The starting design is a helical minibinder of 77 residues, set against a polyketide cyclase from Sphingomonas. Its third and fourth helices provide most of the interface, lying across several target loops and a short helical stretch, with the first helix joining at one edge. All structures and binding outcomes here are computed, not measured.

Target sequence: MDTDQPPATPTWYDFRAVGPDFIETAPTRYVVTSTIAAPRQAVWDAFCDPESWPHWFPNVERVVHEGAPGIGMIRKSWVAGCVHDETMVIWDAPHAWGYIINRATQPLAAAQLELTTFDALPDGGTRVTWTLACEPLDGLTFLSADMDFPTFLKAMLDEAMGGLRRYLAGKACTQ

Starting design: MKKKNYTKEEFKEKLKELLEEAYDNISSRSSFDGIIEFAKELHPKLLKYVEEVLDRLGDNIEEQKDFLRFLISIVSY

The first candidate combines K8R and Y77F. Lys8, in the binder's first helix, forms a salt bridge with the target's Asp148, while Tyr77, at the binder's tip, rests on target residues Phe152 and Ala155. The pair ranks far better and is carried forward. Arg8 keeps the salt bridge, and Phe77 adds the target's Pro58, Met156 and Glu159 to its contacts. A ring without a hydroxyl may settle more easily into this largely nonpolar patch, though either replacement could account for the gain.

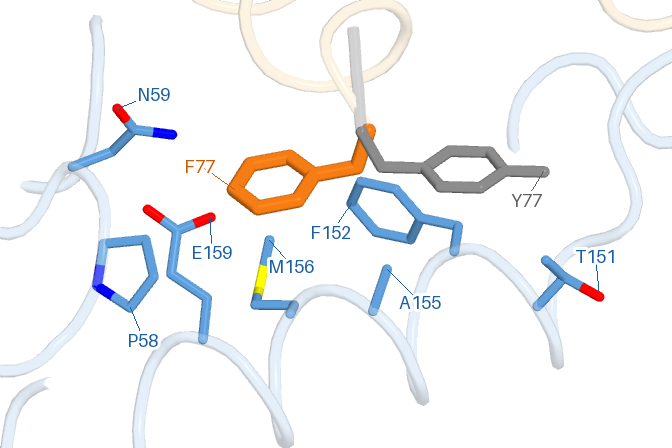
Y77F near the target's Pro58, Phe152 and Met156, with the old side chain gray, the new one orange and target residues blue. Throughout, dashed lines are the polar contacts of just the one model drawn; the text follows the consensus of the predictions, so the two can differ.

Next come Y49H and F70Y. Tyr49, in the third helix, lies against the target's Pro107 and Leu140 and hydrogen-bonds to the Pro107 backbone. Phe70, in the fourth, touches the target's Gln106 and Leu108 and makes a backbone hydrogen bond with Ala80. This candidate ranks far worse, with no reliable pose. Both replacements add polarity beside nonpolar groups, a plausible cost that cannot be assigned to either alone.

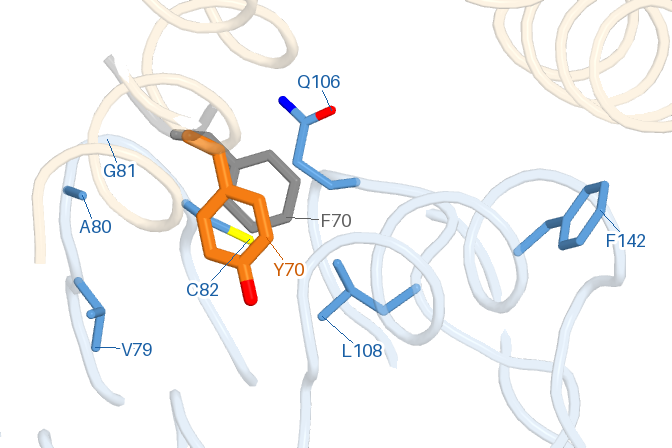
F70Y with the target's Ala80, Gln106 and Leu108.

L42N, in the second helix, and N60S, in a loop, alter residues with no consistent target contact. The result ranks better, and both are kept. Neither new residue engages the target, although the binder's Arg8 gains a hydrogen bond to the target's Asp146 backbone. Any benefit is probably indirect.

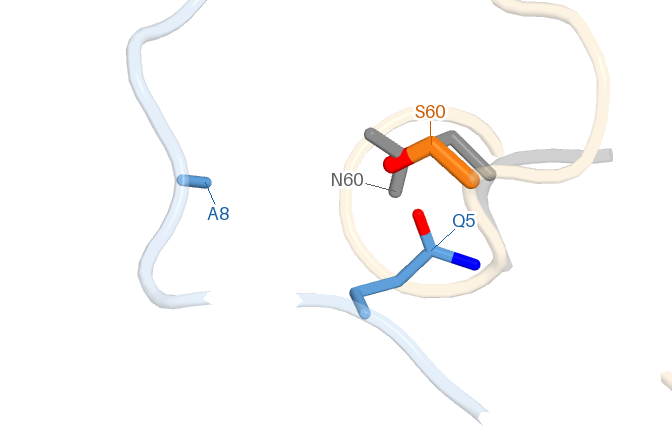
N60S with the target's Gln5 and Ala8.

R69K is then paired with F77Y. Arg69, in the fourth helix, forms a salt bridge with the target's Glu61 and lies over Ala80 and Gly81; Phe77 occupies the patch around the target's Pro58 and Phe152. The candidate ranks far worse than the best design so far. Lys69 retains arginine's contacts, while Tyr77 hydrogen-bonds to the target's Glu159 but loses Pro58. The binder's Tyr49 also loses its hydrogen bond. This fits a preference for phenylalanine at the tip, though the lysine may contribute.

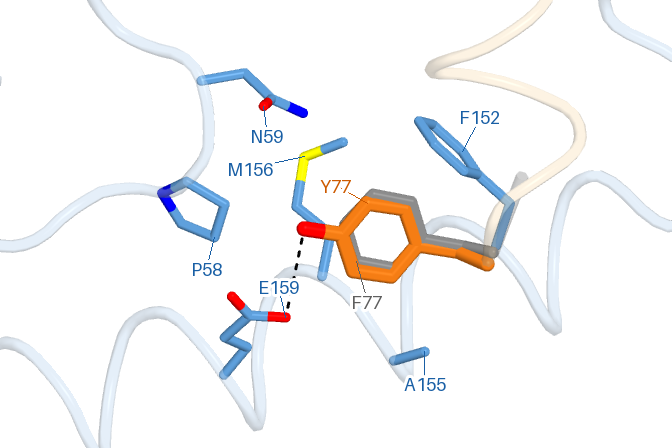
F77Y with the target's Pro58, Phe152 and Glu159.

Y49A removes the ring that touches the target's Pro107, Gly139 and Leu140. On its own, it ranks far worse. The binder shifts, and Ala49 touches Gly139, Leu140 and Phe142 on the target but no longer reaches Pro107. Tyrosine probably fixes the pose by spanning two target segments and tying its hydroxyl to a backbone.

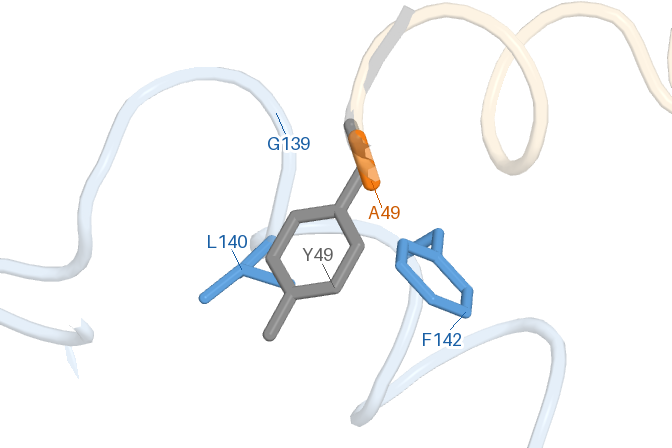
Y49A with the target's Gly139, Leu140 and Phe142, the old binder laid onto the new pose.

Another candidate joins D59L, at a loop position with no regular target contact, to R69K, at the salt bridge with the target's Glu61. It ranks far worse and finds no dependable placement. Lysine has now appeared in two poor candidates, suggesting that charge alone may not substitute for arginine, but each had a second replacement.

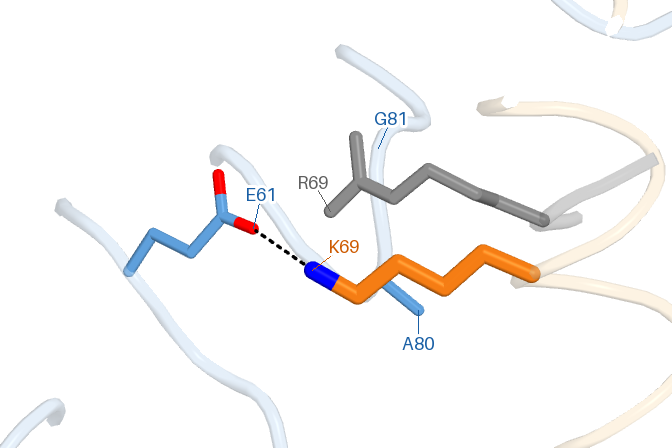
R69K with the target's Glu61, Ala80 and Gly81.

I61M changes a fourth-helix residue that makes no lasting contact with the target. It ranks worse. The methionine makes none either, so the contacts leave this result unexplained.

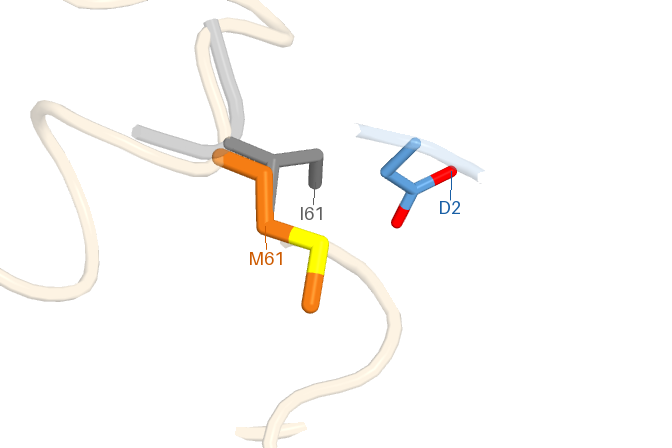
I61M with the target's Asp2.

With R69S, the long arginine that meets the target's Glu61, Ala80 and Gly81 becomes a small polar residue. The design ranks far worse, and its position on the target becomes uncertain. Serine presumably can neither reach the carboxylate nor cover the neighboring loop.

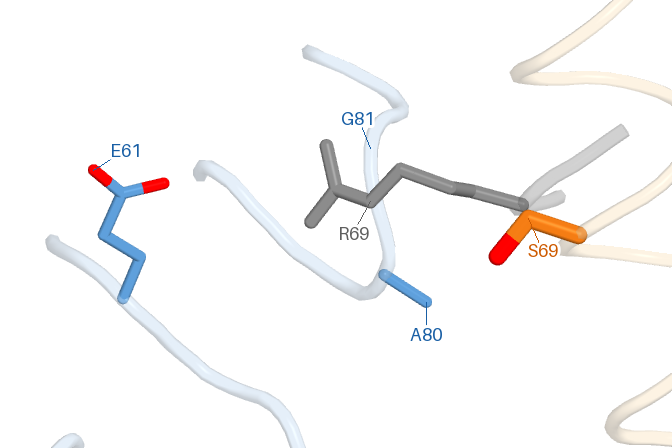
R69S with the target's Glu61, Ala80 and Gly81.

L15Y and F77A come together. Leu15, in the first helix, has no stable target contact, whereas Phe77 reaches from the target's Pro58 to Glu159. The combination ranks far worse, without a credible pose. Alanine would leave that patch uncovered, but a bulky tyrosine might also disturb the binder's own fold.

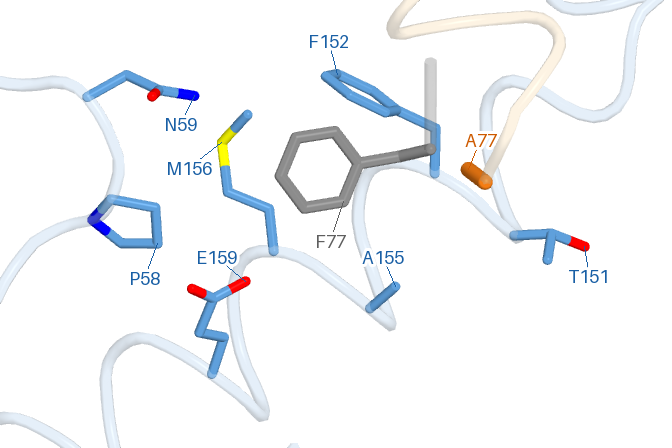
F77A with the target's Pro58, Phe152 and Met156.

R69M puts a long, uncharged side chain in place of the arginine paired with the target's Glu61. This ranks worse. Methionine keeps the contacts with the target's Ala80 and Gly81 but gives up the salt bridge. Since the setback is smaller than with serine, both length and charge seem to matter.

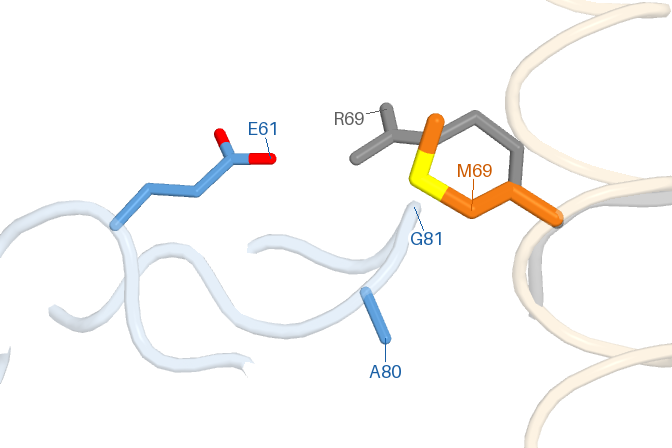
R69M with the target's Glu61, Ala80 and Gly81.

I74L changes the shape of a fourth-helix residue resting against the target's Leu143. It ranks better and joins the best design so far. Leu74 touches the same partner, so no new contact explains the gain. Leucine branches farther from the backbone and generally suits a helix better, which may improve the fit.

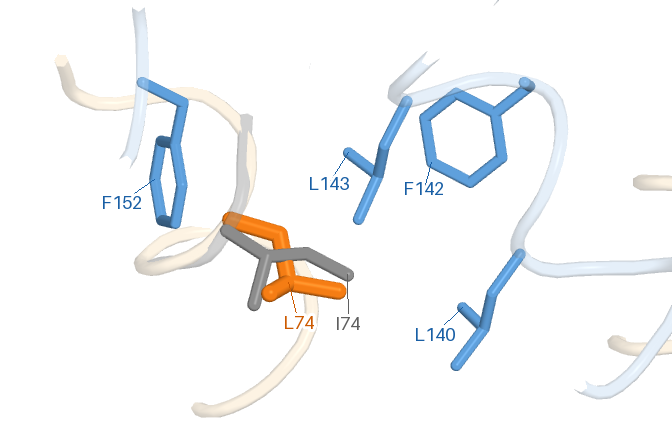
I74L with the target's Leu140, Phe142, Leu143 and Phe152.

L57N and E63I both concern the target's Thr11, which the binder's Leu57 only grazes and its Glu63 holds through side-chain and backbone hydrogen bonds. The candidate ranks about the same and is not kept. Asn57 takes over the bonds to Thr11, while Ile63 rests on the target's Ala8 and Pro10. One replacement apparently compensates for the other.

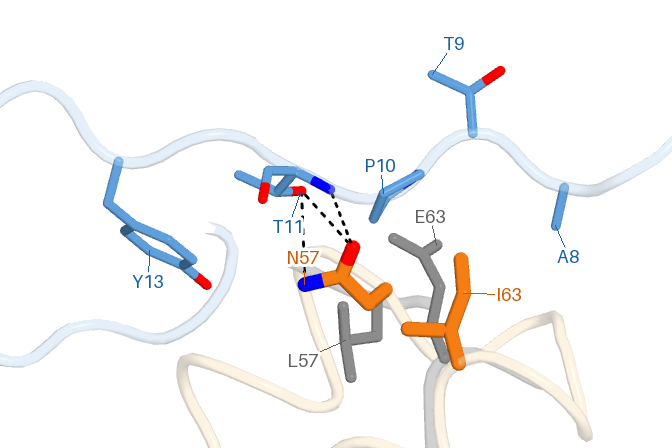
E63I and L57N with the target's Ala8, Pro10 and Thr11.

The next pair is R8K and F67S. Arg8 now lies against the target's Asp146 and Asp148, and Phe67, in the fourth helix, against Gln106. Together they rank far worse. Both new residues make only glancing contact, the pose moves, and the binder's His43 and Leu46 come off the target's Phe142. Shortening side chains at two separate sites may leave too little support.

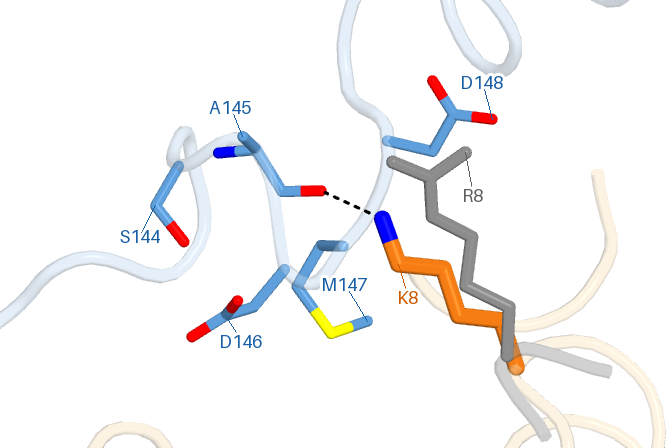
R8K with the target's Asp146, Met147 and Asp148.

L46K replaces the third-helix leucine on the target's Phe142, while E63M replaces the glutamate bonded to its Thr11. This candidate ranks far worse. In a shifted pose, Lys46 still touches Phe142 and hydrogen-bonds to the target's Thr141, while Met63 touches only Pro10. Charge in a nonpolar contact could be costly, as could losing the Thr11 bonds with no Asn57 to take them over.

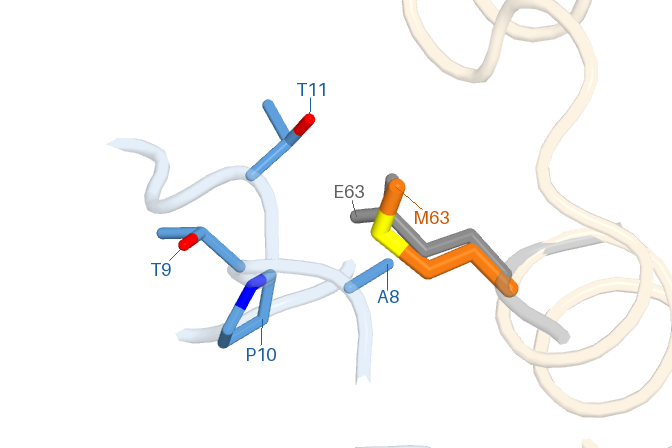
E63M with the target's Pro10 and Thr11.

F70K exchanges the ring against the target's Gln106 and Leu108 for a flexible, charged chain. It ranks far worse, and no trustworthy pose emerges. Lysine likely loses the ring's broad packing while bringing a charge into nonpolar surroundings.

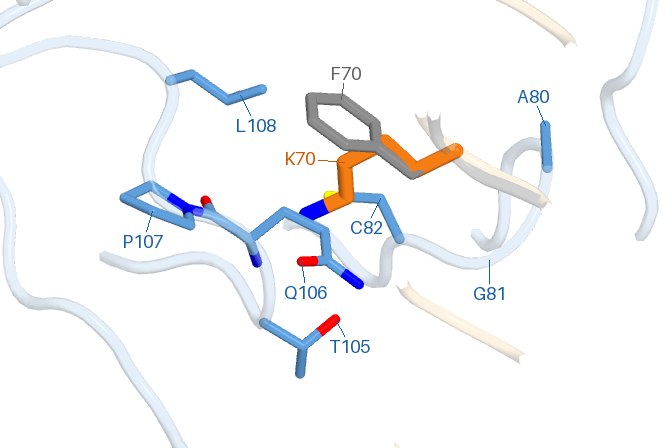
F70K with the target's Ala80, Gln106 and Leu108, the variant laid onto the earlier design's pose.

R56S and F70L alter the third-helix arginine lying on the target's Thr11 and Tyr13 and the phenylalanine beside its Gln106 and Leu108. The pair ranks far worse. Ser56 hydrogen-bonds to Tyr13, and Leu70 keeps the backbone bond to the target's Ala80 but no longer reaches Leu108. Being nonpolar may not suffice at position 70, although the lost arginine packing could also matter.

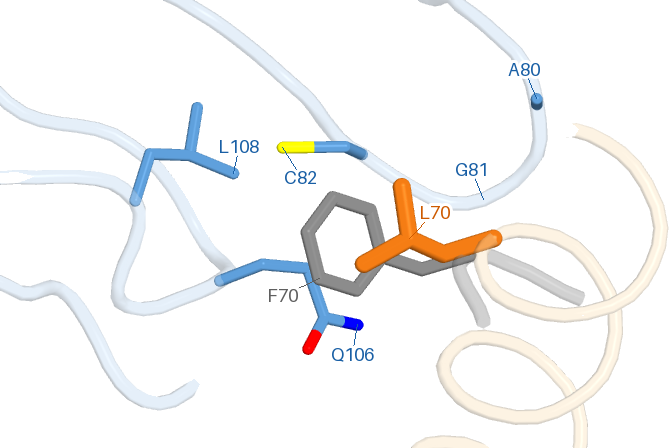
F70L with the target's Ala80, Gln106 and Leu108.

L46Y enlarges the residue that meets the target's Phe142. The design ranks worse. Tyr46 only brushes the target's Thr141, and the binder's His43 loses Phe142 too. The larger, more polar ring seems unable to sit where leucine does.

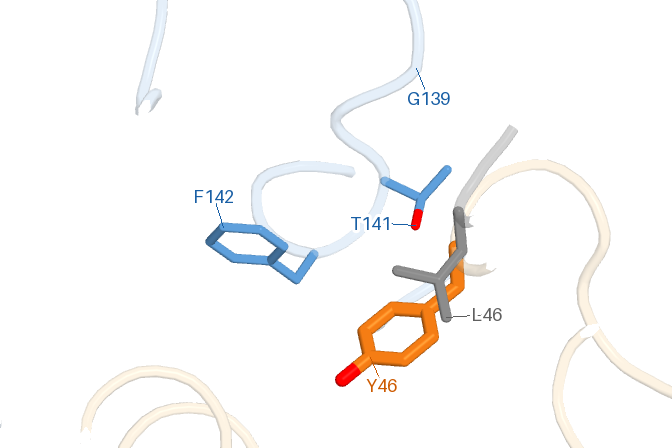
L46Y with the target's Gly139, Thr141 and Phe142.

F67L trims the side chain lying on the target's Gln106. The ranking is essentially unchanged, and the replacement is not adopted. Leu67 makes only slight contact with Gln106, suggesting that this ring is dispensable when a sizeable nonpolar residue remains.

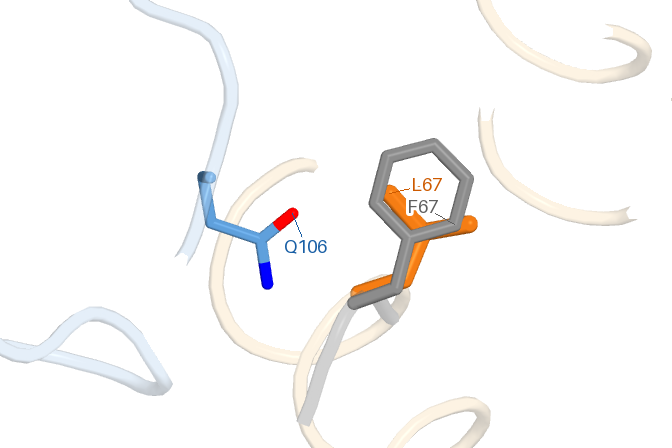
F67L with the target's Gln106.

The best design overall comes from the I74L candidate and carries K8R, L42N, N60S, I74L and Y77F. It ranks far better than the start, with a confidently predicted interface.

Final design: MKKKNYTREEFKEKLKELLEEAYDNISSRSSFDGIIEFAKENHPKLLKYVEEVLDRLGDSIEEQKDFLRFLISLVSF

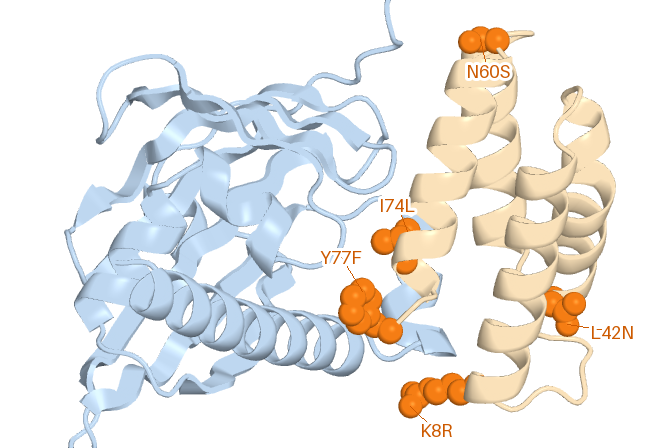
The final complex, with the target pale blue, the binder pale orange and side chains that differ from the start as orange spheres.

For this target, the predictions favor a nonpolar center of well-fitted side chains: binder Phe70 against the target's Leu108, Leu46 against Phe142, and Leu74 against Leu143. Two binder residues appear to combine packing with a polar anchor, Tyr49 at the target's Pro107 and Arg69 at its Glu61. Phe77 on the target's Pro58 and Phe152 patch and Arg8 beside its Asp146 and Asp148 also look favorable, though they were only changed in pairs. The target's Thr11 seems to accept a hydrogen-bonding partner from either binder position 57 or 63, and position 67 tolerates leucine. The predictions argue against charge at position 70, a bulky ring at 46, small residues at 49 or 69, and losing the charge at 69.